Designing a minibinder for a bacterial DUF7718 protein

How does a helical binder cover a greasy surface while satisfying the polar groups around it? This site on a bacterial DUF7718 domain-containing protein presents phenylalanine, leucine and valine side chains from strands and a helix. Among them lie arginines, asparagines and a loop whose backbone needs hydrogen-bond partners if it is shielded from water.

Target sequence: MRTVEFRRLLDDENALRVRFGLESGQVVEFVVQLECIFENRWVAVIRYDTAHGFAHCDRLHPYEPTLKTRIETRNYNEALTVALNDLGTHWQDYRNRYERWLNQR

Starting binder, 90 residues: MSEAEELLKILVRLADQMEENLDNDPEAVQRLGKEGSEIVKRMKREGKKFSKEELEKIAGKLDYIIKESRDNTESILNFHIALVALMDEQ

Computed backbone of the complex, before any changes:
Amino acid sequence: MRTVEFRRLLDDENALRVRFGLESGQVVEFVVQLECIFENRWVAVIRYDTAHGFAHCDRLHPYEPTLKTRIETRNYNEALTVALNDLGTHWQDYRNRYERWLNQR
Amino acid sequence: MSEAEELLKILVRLADQMEENLDNDPEAVQRLGKEGSEIVKRMKREGKKFSKEELEKIAGKLDYIIKESRDNTESILNFHIALVALMDEQ
């Protein structure tokens, strides 16, 4: 298995943490996580991963349990592409939502 | 120079061009990534053996390009996946 791991900076306060494994022309596992700075700390906001043997998206919340949603695609190649596109495109919305939750206390 | 060597040199040049355009022309990077995927298809059709060492060098450059990209990486990822599949066949 070939593993690729990196952080992609979206700007100076927001980043994607990405890791994926390749085997025989297939993505066999991945993690794509949006991390944002709040109060000088990097905080995980939303994560796509293949833990537990299927692709899912974890909605992280500062005070509530994680909401896990299954991702329905043909294979992990498509799921990884969806994850990168979703977080690369909509990260500001996800950051803003998490910030609103933080400020509710 | 053999056909296999020519295809490998094309892949090396494509990866180099992707790196050169990474900061200034993300649309070029995506177009070059699609070209890379097509070259890998041709390499697989040839049925010939390619140097694993040379393919690994290209894959390492794609690792760097994926890491440093601030834009959509779909074509870069597709190129990388295809290349690893070719490497596994060697």

None of these binders has been made or assayed, so all structures and binding effects are predictions. Each mutant is built on the template, the best design so far. Residues belong to the binder unless marked as the target's.

1. What happens if we change Ala85 to Gln? Prediction: the change is expected to hurt. Ala85, in helix 4, just grazes target Gly25, and with Gln the binder has no reliable modelled position. A longer side chain may not fit so near the target's loop. The starting design remains the template.

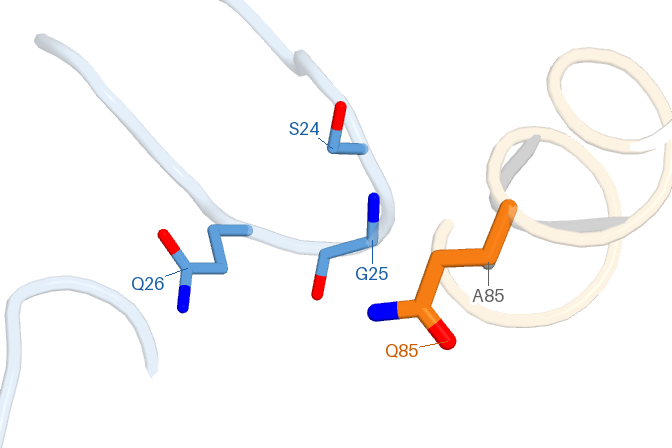
Ala85 to Gln, overlaid on the template's pose near target Ser24, Gly25 and Gln26, with the old side chain gray, the new one orange and target residues blue. Here and below, any dashes link polar atoms that lie close in one sampled model; some don't hold up in repeat predictions, and the text doesn't count them.

2. What if we combine Arg70 to Tyr, Thr73 to Ser, Ala85 to Leu and Asp88 to Leu? Prediction: this is expected to reduce affinity. In the template, loop residue Arg70 hydrogen-bonds to the backbone of target Leu9, and Asp88 in helix 4 to that of target Ser24. Thr73 and Ala85 make only glancing contact. The mutant's pose is uncertain, and although losing those bonds could matter, we cannot blame any one change.

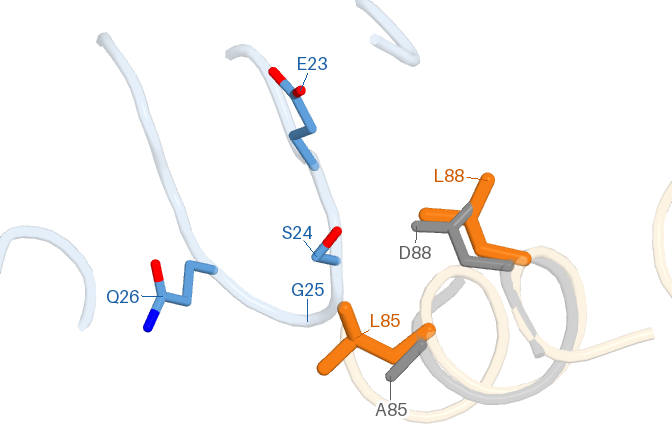
Asp88 to Leu and Ala85 to Leu, overlaid on the template's pose beside target Glu23 through Gln26.

3. How about Arg70 to Trp, Asp71 to Glu, His80 to Asn and Asp88 to Pro? Prediction: the set is predicted to weaken binding. The same hydrogen-bonding side chains are replaced, along with Asp71, which brushes target Arg8, and His80, which rests lightly on the target's strands. No dependable complex emerges. Proline may also disturb helix 4, though its effect is not isolated.

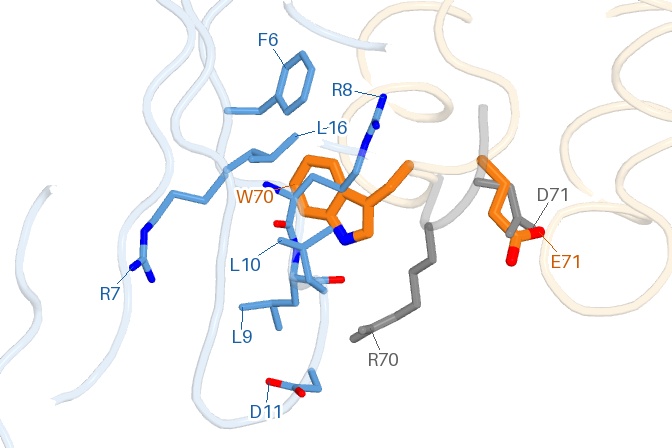
Arg70 to Trp and Asp71 to Glu, overlaid on the template's pose near target Phe6 through Asp11.

4. What do you expect from Lys67 to Tyr? Prediction: predicted affinity is lower. Lys67, in helix 3, lies against target Phe6, whereas the mutant cannot be placed with confidence. Two aromatic rings need suitable geometry to pair, and lysine's flexible hydrocarbon stem may fit here more easily.

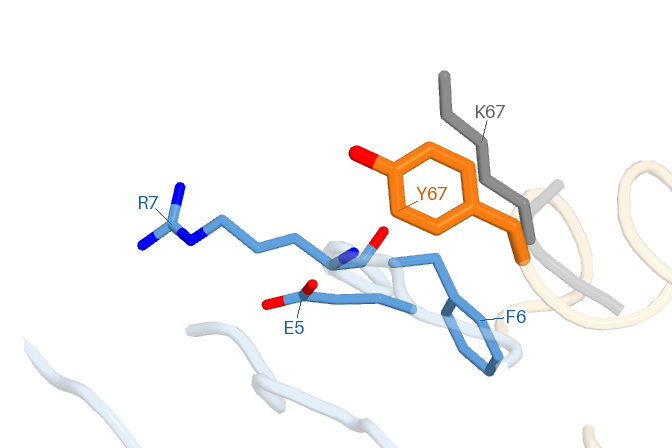
Lys67 to Tyr, overlaid on the template's pose beside target Glu5, Phe6 and Arg7.

5. Where do Ser69 to Phe, Arg70 to Lys, Leu77 to Tyr and Ala85 to Leu take us? Prediction: together they are expected to hurt. The backbone of loop residue Ser69 hydrogen-bonds to target Arg8, and Leu77 in helix 4 nestles against target Phe20 and Leu80. The mutant has no trustworthy pose, so crowding by the larger side chains is only a guess. We still have our original template.

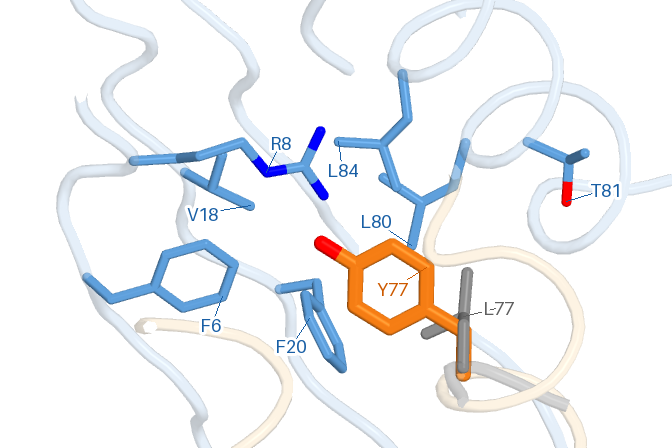
Leu77 to Tyr, overlaid on the template's pose among target Phe6, Phe20, Leu80 and Leu84.

6. What does Ile81 to Tyr do? Prediction: it is expected to enhance affinity greatly. In helix 4, Tyr81 meets the same target residues as Ile: Leu22, Gly25, Val27 and Asn77. Its broad ring plausibly covers this largely nonpolar patch more fully. Elsewhere, His80 gains a hydrogen bond to target Arg2, while Leu77 loses contact with target Leu80. This mutant becomes the template.

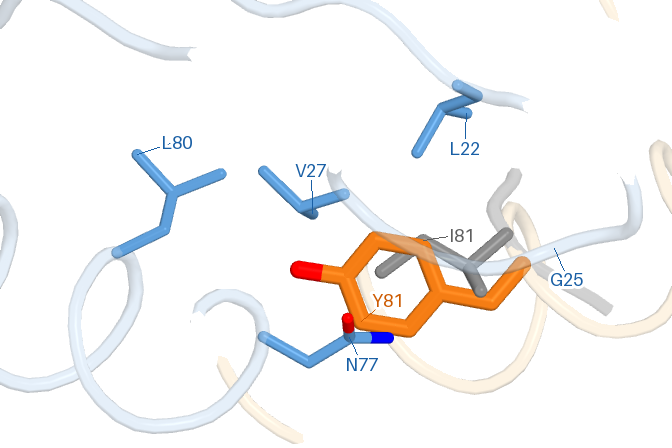
Ile81 to Tyr among target Leu22, Gly25, Val27, Asn77 and Leu80.

7. What follows from Lys9 to Glu with Ile66 to Leu? Prediction: predicted affinity is higher. Position 9, in helix 1, has no lasting target contact either way. Leu66, in helix 3, keeps isoleucine's contact with target Phe6 and its backbone hydrogen bond to target Arg8, and also reaches target Phe20. Leucine branches farther from the backbone, which may suit this aromatic pair, although Glu9 could contribute too. Both changes are carried forward.

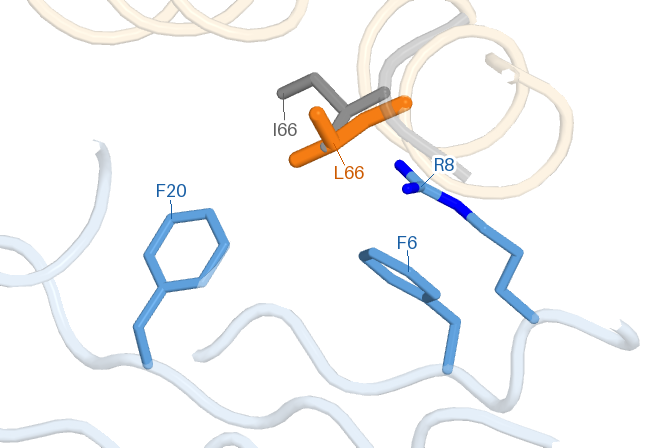
Ile66 to Leu beside target Phe6, Arg8 and Phe20.

8. What about Leu22 to Val, Leu66 to Val, Asn72 to Leu and Tyr81 to Ile? Prediction: they are predicted to weaken binding sharply. Val22, in helix 1, has no steady target contact. Val66 keeps both phenylalanine contacts but loses the bond to target Arg8, and Ile81 lets go of target Val27 and Asn77. Asp63, Lys67 and Glu74 also lose interactions. New contacts, including one between Leu72 in the loop and target Leu84, apparently do not compensate, and the template stands.

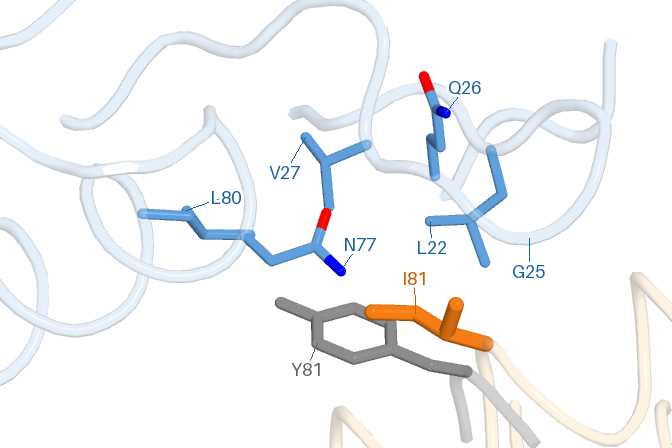
Tyr81 to Ile among target Leu22, Gly25, Val27 and Asn77.

9. How does Leu66 to Pro fare? Prediction: it is expected to hurt badly. Leu66 engages target Phe6, Phe20 and Arg8, and with Pro no convincing pose is found. Proline lacks the backbone NH that a helix uses, so it probably distorts helix 3 as well as removing leucine's reach. We keep Leu.

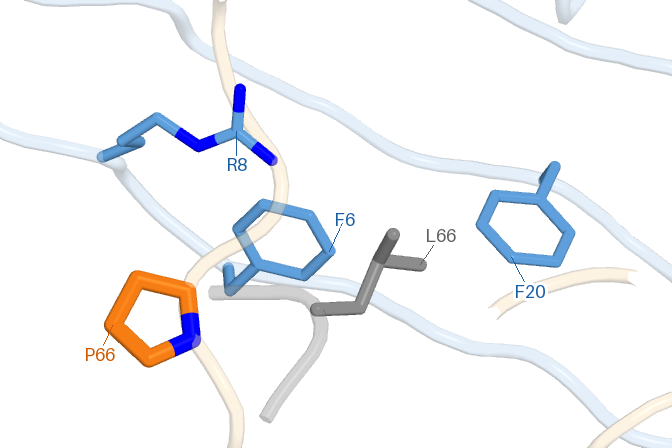
Leu66 to Pro, overlaid on the template's pose beside target Phe6, Arg8 and Phe20.

10. And Tyr81 to Ile on its own? Prediction: predicted affinity is lower. Ile still touches target Leu22, Gly25 and Asn77 but misses target Val27, consistent with the ring giving better coverage. Thr73 gains a hydrogen bond to target Asn85 and Val84 a contact with target Arg2, yet the template keeps Tyr. The drop is smaller than in mutant 8, suggesting that the other changes there carry a joint cost.

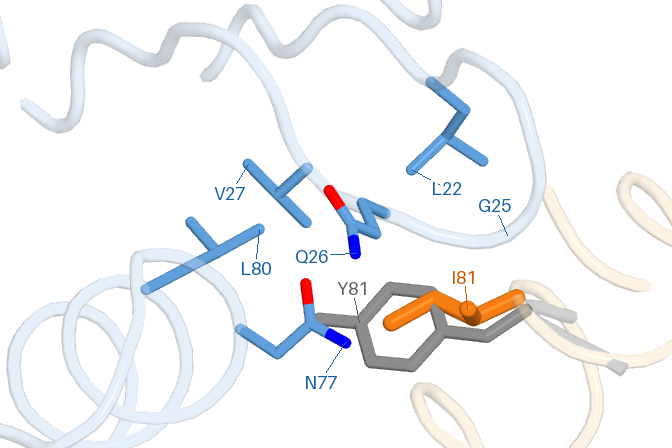
Tyr81 to Ile near target Leu22, Gly25, Val27, Asn77 and Leu80.

11. What is the effect of Ala85 to Thr? Prediction: it is expected to reduce affinity severely. Ala85 skims target Ser24 and Gly25, and the Thr mutant's placement is unresolved. With Gln also unfavorable, we can infer that there is little room here, though threonine's poor fit to helices may add to the cost. Ala stays.

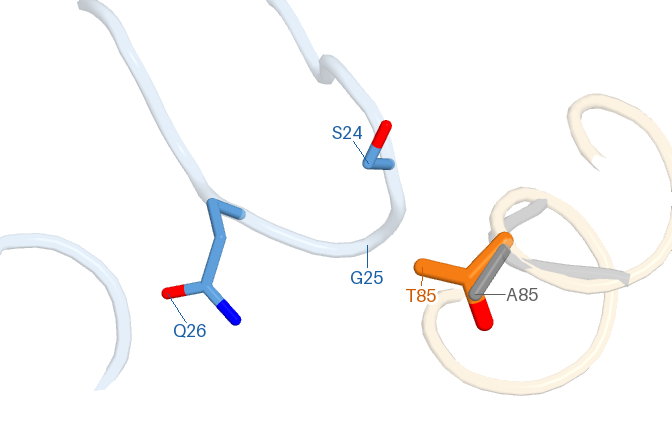
Ala85 to Thr, overlaid on the template's pose beside target Ser24, Gly25 and Gln26.

12. What would you guess for Ser69 to Leu? Prediction: predicted affinity is much lower. Ser69 bonds to target Arg8 through its backbone, which Leu could do in principle, and the mutant gives no reliable structure to inspect. The contacts therefore do not explain the result. Perhaps the loop needs a small residue to hold its shape, which would also fit Phe in mutant 5. Ser is retained.

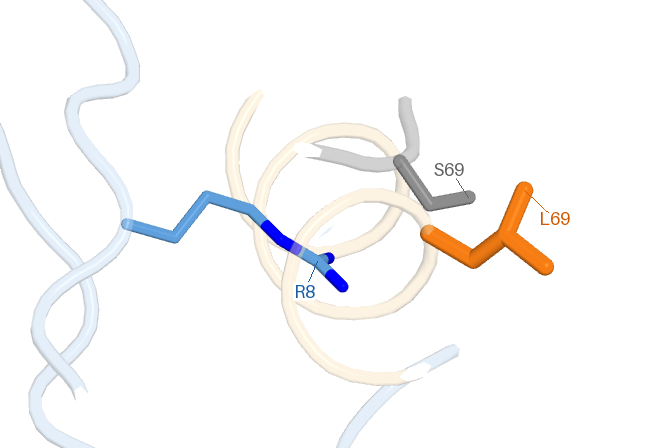
Ser69 to Leu, overlaid on the template's pose next to target Arg8.

13. What happens with Thr73 to Asn? Prediction: the change is expected to help. At the start of helix 4, Thr73 leans on target Leu84. Asn keeps that contact and adds hydrogen bonds to target Arg8 and Asn85. An amide can both donate and accept, which likely suits it to bridging the target's strand and helix. Lys67 loses a backbone bond to target Arg8, but Asn73 joins the template.

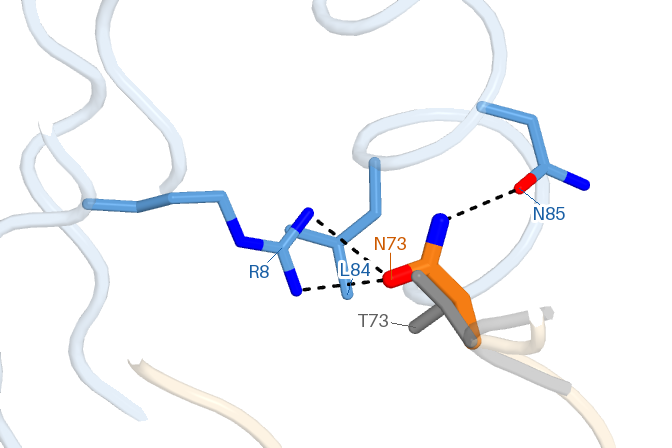
Thr73 to Asn with target Arg8, Leu84 and Asn85.

14. What if we make Glu56 to His, Gly60 to Leu, Asn73 to Asp and Leu77 to Ile? Prediction: this is predicted to weaken binding greatly. In the template's helix 3, Glu56 forms a salt bridge with target Arg2, and Gly60 sits close to that arginine. His lacks the negative charge, Asp73 lacks the amide donor, and Ile77 reshapes the side chain facing target Phe20 and Leu80. Without a credible pose or separate mutants we cannot divide the blame, and none is kept.

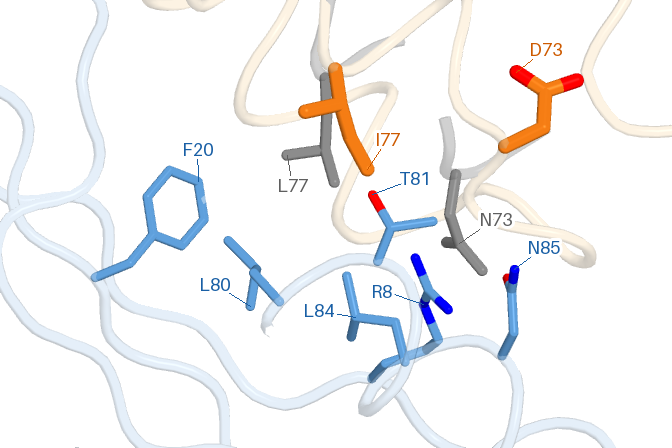
Leu77 to Ile and Asn73 to Asp, overlaid on the template's pose near target Arg8, Phe20, Leu80 and Asn85.

15. How do Glu68 to Gly and Leu83 to Val turn out? Prediction: the pair is expected to hurt a great deal. Neither original residue has a steady target contact, and the mutant's pose is uncertain, so the contacts offer no explanation. Gly and Val favor helices less than the residues they replace and may destabilize helices 3 and 4. The template is unchanged.

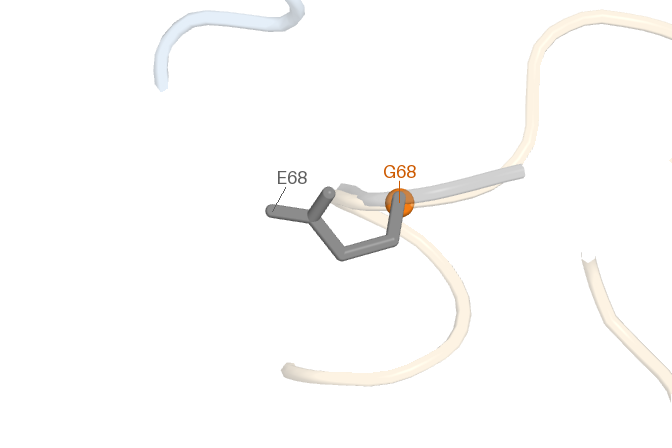
Glu68 to Gly, overlaid on the template's pose, with no target residue near enough to draw.

16. What comes of Arg45 to Lys, Glu74 to Lys, Val84 to Asn and Glu89 to Ala? Prediction: the combination is predicted to strengthen binding. In helix 4, Asn84 keeps valine's contact with target Leu22, adds one with target Gly25, and hydrogen-bonds to the backbone of target Ser24 and Gly25. Tyr81 gains a bond to the backbone of target Asn77. Lys74 touches target Thr81 just as Glu does, while positions 45 and 89 make no steady contact. Satisfying the loop's backbone is a plausible cause, but Asn84 is not tested alone. All four changes are kept.

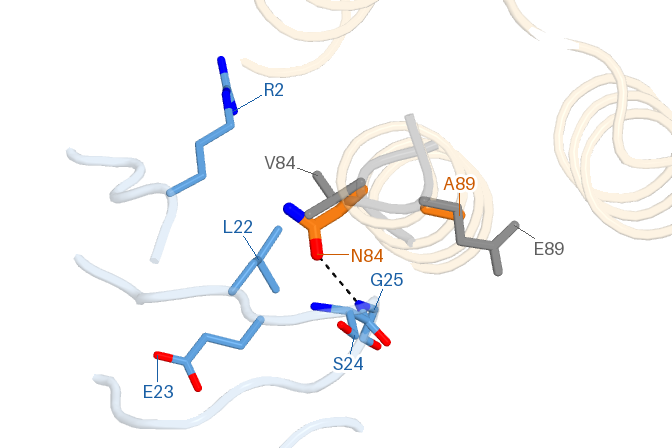
Val84 to Asn and Glu89 to Ala, with target Arg2 and Leu22 through Gly25.

Mutant 16 is the best design overall, with a predicted affinity far above that of the start. Its new residues are Glu9, Lys45, Leu66, Asn73, Lys74, Tyr81, Asn84 and Ala89.

Final sequence: MSEAEELLEILVRLADQMEENLDNDPEAVQRLGKEGSEIVKRMKKEGKKFSKEELEKIAGKLDYILKESRDNNKSILNFHYALNALMDAQ

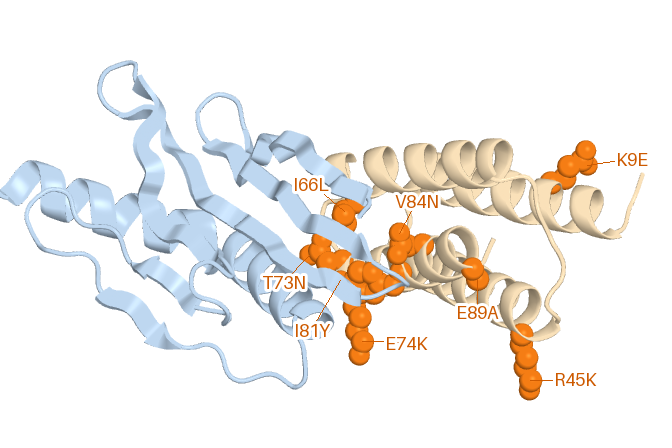
The whole final complex, with the target pale blue, the binder pale orange and side chains that differ from the start as orange spheres.

So what does this target want? The predictions favor a nonpolar center built from helices 3 and 4. The clearest preference is for tyrosine at 81, covering target Leu22, Gly25, Val27 and Asn77. The favored design also sets Leu66 against target Phe6 and Phe20, Leu77 against target Phe20 and Leu80, and a flexible Lys67 along target Phe6.

Around that center, the predictions favor matched polar groups. An amide at 73 links target Arg8 and Asn85. With less direct support, Asn84 and Asp88 bond to the backbone of the target's loop, while acidic Glu56 and Asp63, together with His80, engage target Arg2.

The predictions argue against enlarging Ala85 or Ser69, putting tyrosine at 67, or placing proline at 66. They also suggest caution with residues that weaken helices, even at positions that do not touch the target.